Recognition of archaeal elongation factor 1-beta by a helical minibinder

A phenylalanine carried on a loop was the most distinctive residue of this site on archaeal elongation factor 1-beta. Beside it lay strands bearing a mixture of hydrophobic and polar side chains, and a helix contributed a glutamate. All structures and binding outcomes described here were computed, and none was measured experimentally.

Target sequence: MSSGGGRVYVVARVFPKGIEVNLEELKKKIGEVLPKEFQLVKIEEEPIAFGLKALKVHVVIPEETTGGTEPLERAISSIDDVSQVEVIYITRMFV

Starting sequence of the 82-residue binder: NNEIEEERERERERKRFRIQLFISRPIVKIFRKEVKKLSSEREKRRLLRRWIRQLRREGRISLIDRRFKNRIVRLMRRIVRQ

In silico complex, binder last:
């Protein structure tokens, strides 16, 4: 049986609580909290101002994921050093 | 329906507003710490001008709305006057 269900490419912007947050540790925690079905593609740093940065987290999730992007947002928000999570891009993948 | 779409729009606006506040807080906190290192009113004003210039220059990559940049500037001015 092929896994004919589509996949969805999601970009989430993650705002740390402050400049004191270790971004390398945060990237590691993000990878650790994602559900196994989710495929972490990459994490990019995005400058905000005065040394404060956000992270752009690129993830592929199954199209049939219950709640859409909500489980992704919930997983990342569970990390203590995370202030806010904003999904900024969603697109369906056909492969 | 228009009511459902209007409510979703309001929710997106509320989230954007919350994100802007959460970005603004660390910036002001950092500025307050830098001001505390200075004893001279002249030095504090010089720091203020430098930070305002930088805040407005970063608009190309900025995640901070112009309205919130203005809010940050007002808060920084208040800190310098204390």
């Amino acid at each position: 049986m092929s896994s004919g269900g589509g996949r969805v490419y999601v970009v989430a912007r993650v705002f740390p609580k402050g400049i004191e947050v270790n971004l390398e540790e945060l990237k590691k925690k993000i990878g650790e909290v994602l559900p196994k079905e989710f495929q972490l593609v990459k994490i990019e740093e995005e400058p905000i101002a005065f040394g404060l940065k956000a992270l752009k987290v690129h993830v592929v999730i199954p199209e049939e994921t219950t709640g859409g992007t909500e489980p992704l947002e919930r997983a990342i928000s569970s990390i203590d050093d995370v202030s806010q999570v904003e999904v900024i891009y969603i697109t369906r993948m056909f492969v | 329906n228009n009511e459902i779409e209007e409510e979703r729009e309001r929710e997106r606006e509320r989230k954007r507003f919350r994100i802007q506040l959460f970005i603004s807080r660390p910036i002001v906190k950092i500025f307050r710490k830098e001001v505390k290192k200075l004893s001279s009113e002249r030095e504090k004003r010089r720091l203020l001008r430098r930070w305002i210039r930088q805040l407005r220059r970063e608009g190309r990559i900025s995640l901070i709305d112009r309205r919130f940049k203005n809010r940050i500037v007002r808060l920084m001015r208040r800190i310098v006057r204390q």

The binder laid its first helix across the strands and gathered side chains from two helices around that phenylalanine, target F50. Each variant was made from the template, the best design so far, and its mutations were carried forward only if predicted binding improved.

F22G/I27E changed two residues of the first helix: F22, which lay against target S83 and Q84, and I27, which touched target F50. The predicted verdict was a severely impaired binder. No reliable pose emerged. Glycine may have destabilized the helix, or glutamate may have been ill suited to an aromatic neighbor, but the effects could not be separated.

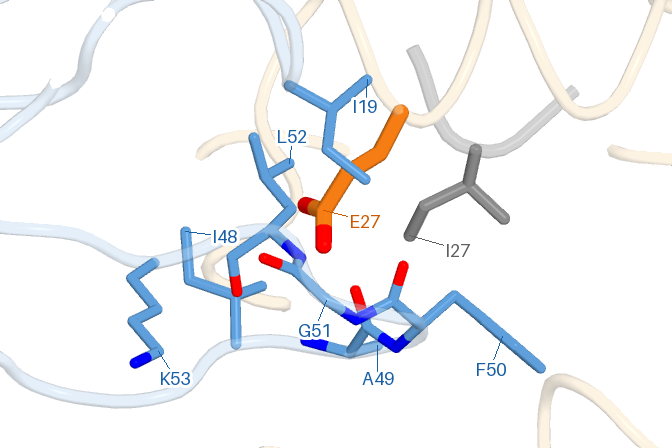
I27E laid onto the template's pose near target A49, F50 and L52, with the old side chain gray, the new one orange and target residues blue. In every panel, a dashed line is a polar contact in that particular model; the text counts only contacts that most of the models share.

W51F trimmed a tryptophan in the second helix that rested on target F50. The variant's affinity was estimated to be close to the template's. Phenylalanine kept the contact, suggesting that the smaller aromatic ring sufficed.

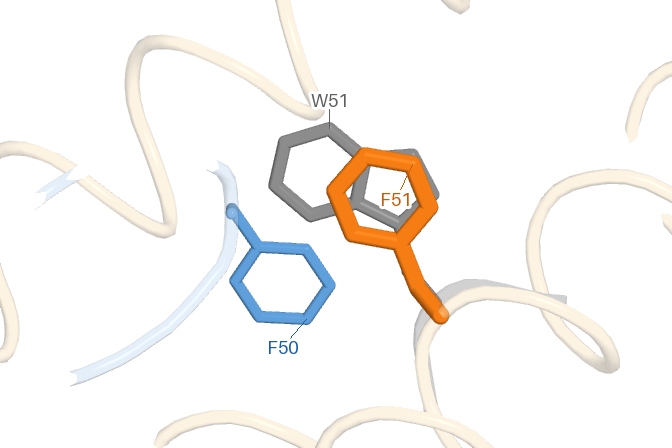
W51F beside target F50.

K15Y/Q54W introduced an aromatic residue into each helix. Binder K15 had formed a salt bridge with target E73 and a hydrogen bond to the backbone of target V85, while Q54 had touched target F50. This binder was expected to bind far less avidly than the template. It could not be placed on the target with confidence. Loss of the lysine's charge was a plausible cause, although the bulky tryptophan may have contributed.

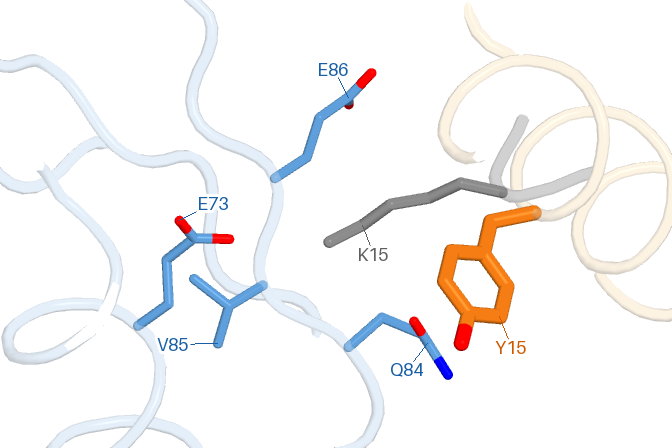
K15Y laid onto the template's pose near target E73, Q84, V85 and E86.

E58Q neutralized a binder loop residue that only grazed target I48. With glutamine swapped in, predicted binding ended up much like the template's. The contact remained marginal, and the charge appeared to matter little.

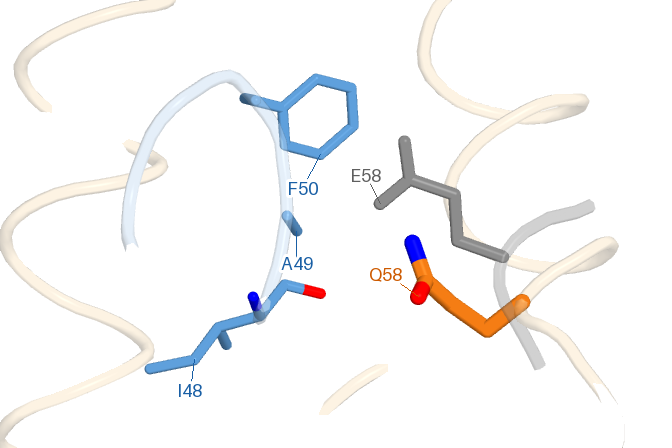
E58Q near target I48, A49 and F50.

E58D kept the charge of that same glutamate near target I48 but shortened its side chain. The variant was modelled as essentially no different from the template in binding. Aspartate made no lasting contact, consistent with a position peripheral to the interface.

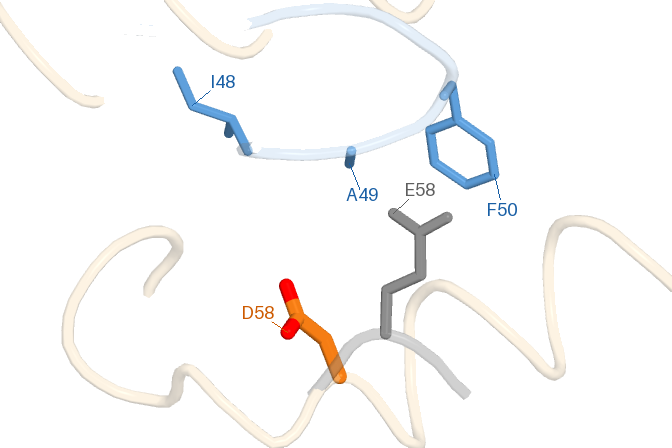
E58D near target I48, A49 and F50.

Q54M replaced the second-helix glutamine lying against target F50 with a nonpolar side chain of similar length. The computed verdict was an impaired binder. Methionine still met F50, and binder I27 and I61 gained contacts with target A49, but binder I64 lost target I48. This shift in packing may have cost more than it returned.

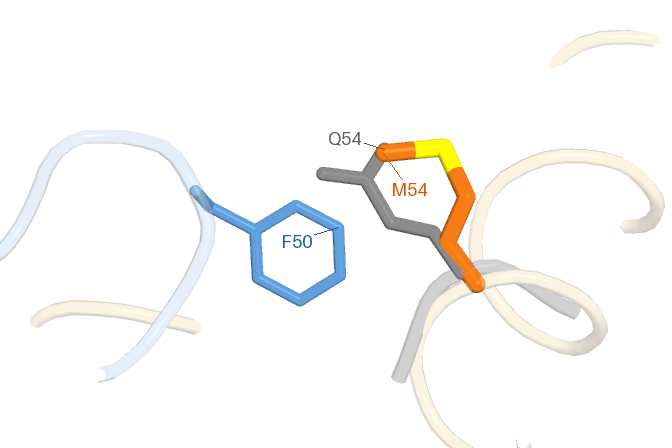
Q54M beside target F50.

L55I moved the branch point of the next side chain, which also touched target F50. Affinity was estimated to be near that of the template. Isoleucine preserved the contact, so either aliphatic shape seemed acceptable, even though binder L63 lost touch with target E46.

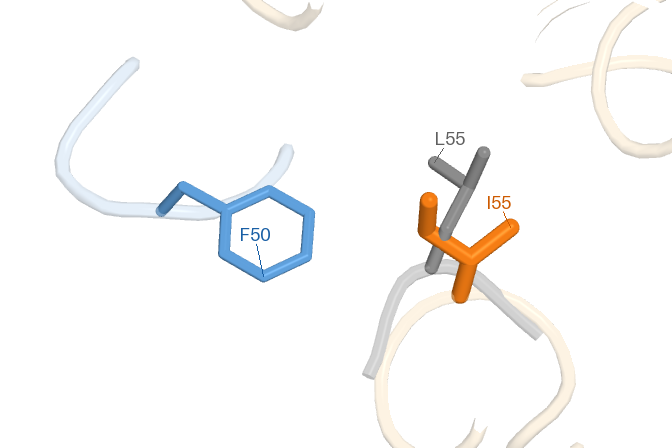
L55I beside target F50.

P26N replaced a proline within the first helix that sat against target L52. The resulting binder was expected to bind far more avidly, and it became the template. Asparagine kept the L52 contact. Binder F22 left target Q84 and gained target F15, P16 and K17, while binder L63 lost target E46. Proline lacks the backbone NH needed for regular helical hydrogen bonding, so its removal may have let the helix settle better against the target.

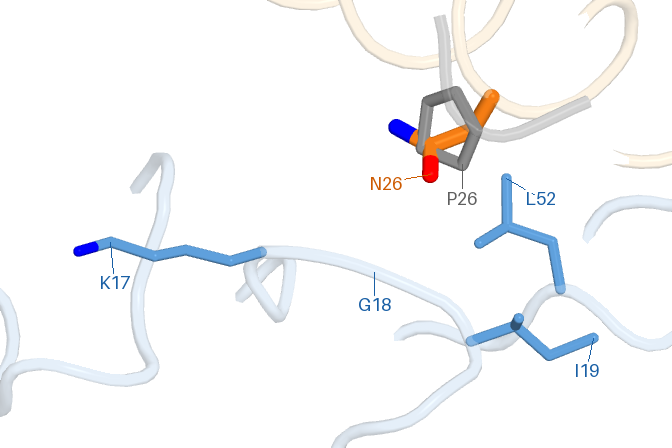
P26N among target K17, G18, I19 and L52.

K29L, made with N26 in place, removed a first-helix lysine that brushed target E20. The swap left predicted binding about where it had been. Leucine found no steady partner, and the lysine's proximity to an opposite charge had apparently been worth little.

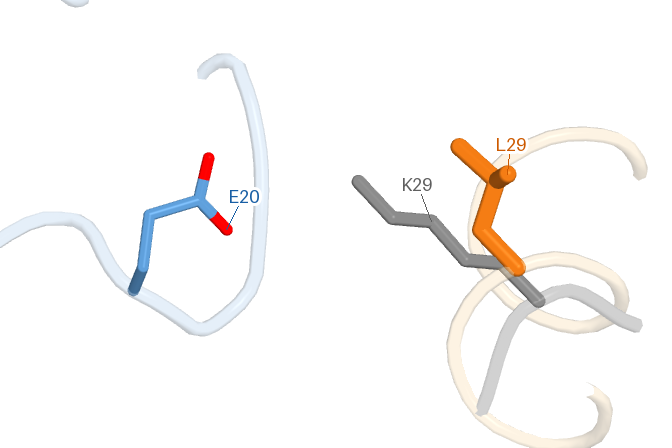
K29L near target E20.

I19Q put a polar amide in place of binder I19, which nestled against target F15, Q84 and E86 from the first helix. The variant was predicted to be a much weaker binder than the template. Glutamine still touched F15 and formed a hydrogen bond to E86, but no longer packed against Q84 or E86. That bond probably could not repay the lost packing and the cost of stripping water from the amide.

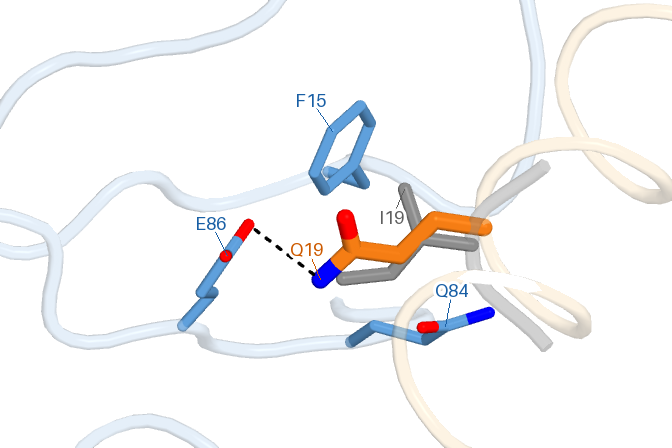
Binder I19Q with target F15, Q84 and E86.

R18Y/I19L changed the same isoleucine together with its neighbor R18, which skimmed target Q84. The verdict of the prediction was a greatly impaired binder. Tyrosine remained marginal, and leucine retained target F15 and Q84 but lost E86. Binder K15 also lost both polar interactions, and binder I23 lost target F15. Taken with I19Q, this suggested that isoleucine's shape mattered, although a role for the tyrosine was not excluded.

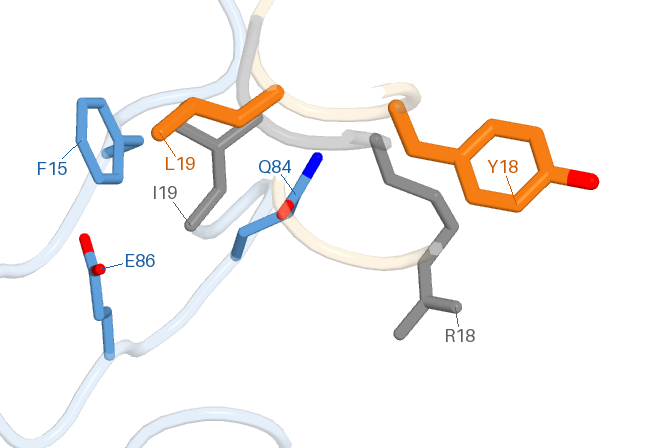
R18Y/I19L with target F15, Q84 and E86.

I27Y/W51L enlarged one partner of target F50 and shrank another. Affinity was estimated to be far below the template's. Both new residues touched F50, as did binder I30, and Y27 also reached target A49, but binder Q54 and L55 lost their hold on F50. The pair may have pushed the second helix out of position, with neither mutation identifiable as the cause.

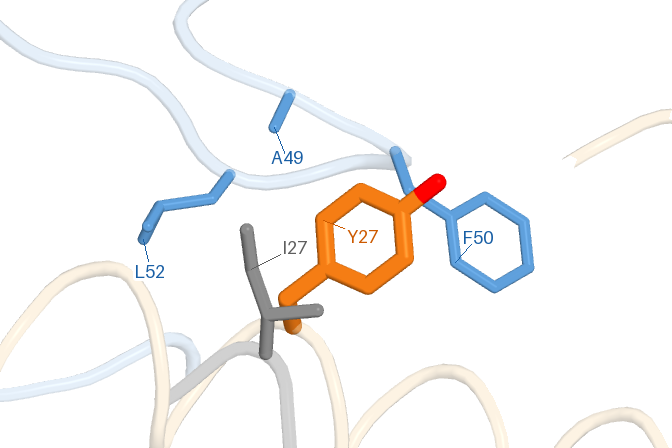
I27Y beside target A49, F50 and L52.

K15F/I30M replaced the lysine that bonded to target E73 and V85, along with a first-helix isoleucine that touched target I19. This binder was expected to bind much less avidly than the template. Methionine preserved the I19 contact, while phenylalanine lay against target V85 and E86 without either polar bond. Both variants lacking K15 had thus fared badly, which pointed to its charged amino group, though each carried a second mutation.

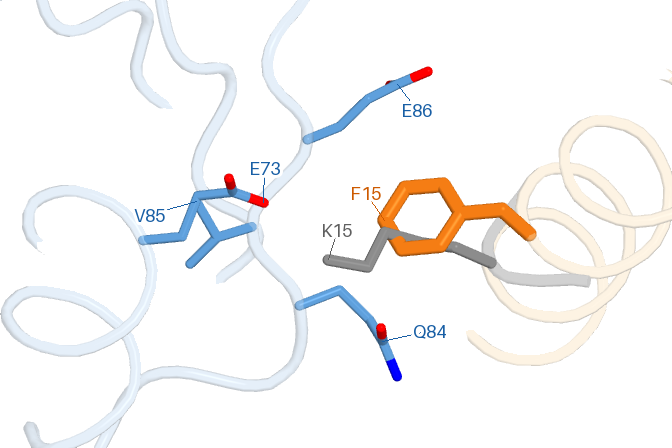
K15F with target E73, Q84, V85 and E86.

F22N/K29N placed two asparagines in the first helix. Binder F22 had covered target F15, P16, K17 and S83, whereas K29 had scarcely reached target E20. With both swapped in, the design ended up a stronger predicted binder and became the template. N22 formed a hydrogen bond to the backbone of target P16, N26 gained one to the backbone of target K17, and binder L63 regained target E46. Because N29 made no steady contact, the pairing of amides with the target backbone seemed the likelier explanation, but neither mutation was tested alone.

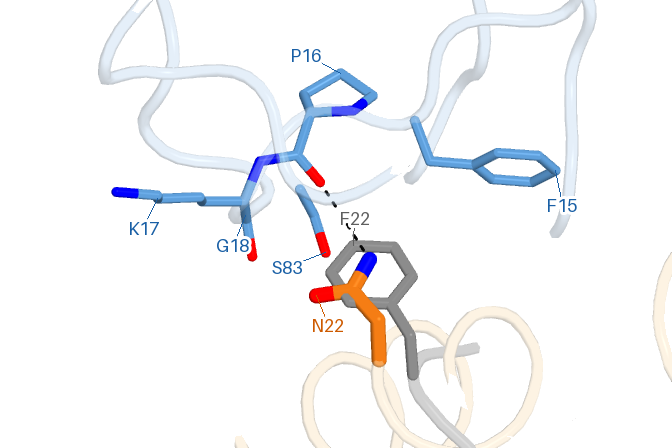
F22N among target F15, P16, K17, G18 and S83.

I23Y, made on this new template, enlarged a first-helix residue that touched target F15 and I48. The variant was computed to be a far weaker binder. Tyrosine kept both partners and added target L52, but binder R18 lost its packing against target Q84, and L63 lost target E46. The ring was perhaps too large to fit without displacing other parts of the binder.

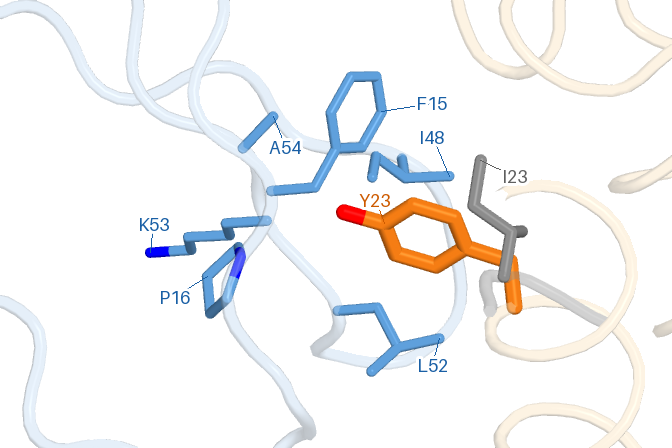
I23Y with target residues including F15, I48 and L52.

E3L/R45E altered one residue in each helix, neither in steady contact with the target. The predicted verdict was an equivalent binder. The new side chains also stayed clear of the interface, which probably explained the indifference.

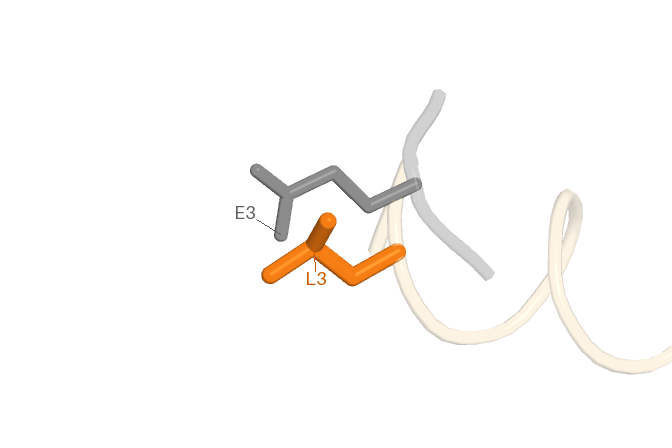
E3L, with no target residue close enough to be drawn.

W51F/Q54V reduced two second-helix side chains that leaned on target F50. Estimated affinity stayed close to the template's. Both replacements still touched F50, binder I30 joined them, and N22 gained a hydrogen bond to target S83, all without clear benefit. Position 54 evidently did not have to be polar, and its own contacts did not explain why valine was tolerated here when methionine alone had not been.

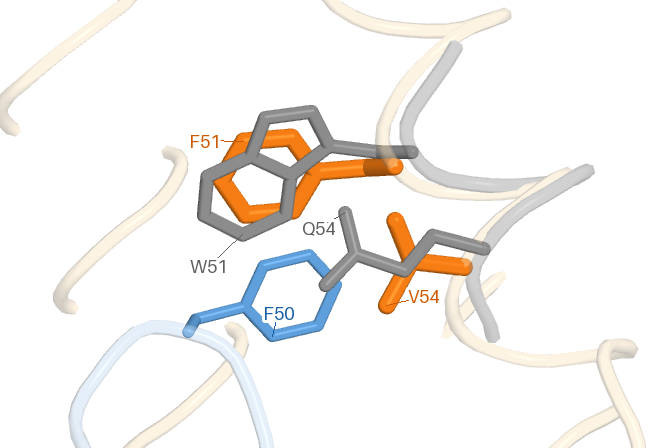
W51F/Q54V beside target F50.

The best design overall was F22N/P26N/K29N, which had a confidently modelled interface and was predicted to bind far better than the starting binder.

Final sequence: NNEIEEERERERERKRFRIQLNISRNIVNIFRKEVKKLSSEREKRRLLRRWIRQLRREGRISLIDRRFKNRIVRLMRRIVRQ

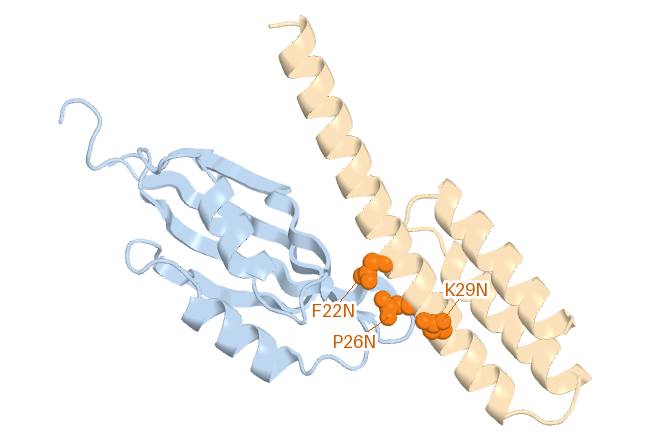
The final complex, with the target pale blue, the binder pale orange and the side chains changed by F22N/P26N/K29N as orange spheres.

Along the binder's first helix, the predictions favored a lysine at 15 to pair with target E73 and the V85 backbone, and isoleucines at 19 and 23 to fit against target F15 and its neighbors. Asparagines at 22 and 26 supplied hydrogen bonds to the backbone of target P16 and K17, and P26N was the one gain traced to a single mutation. Around target F50, the predictions favored an intact cluster of binder I27, W51, Q54 and L55, with phenylalanine acceptable at 51, isoleucine at 55, and valine at 54 alongside F51. Binder I30 against target I19, and L63 and I64 against target I48, completed the interface, although their requirements were not isolated.

The predictions argued against proline at binder position 26, glutamine at 19, tyrosine at 23 and methionine at 54. With less certainty, because the mutations came in pairs, they also disfavored aromatic residues at 15, leucine at 19, glycine at 22, and glutamate or tyrosine at 27. Positions 3, 29, 45 and 58 appeared to matter little. A new contact was no guarantee of better predicted binding, particularly when it came at the expense of established ones.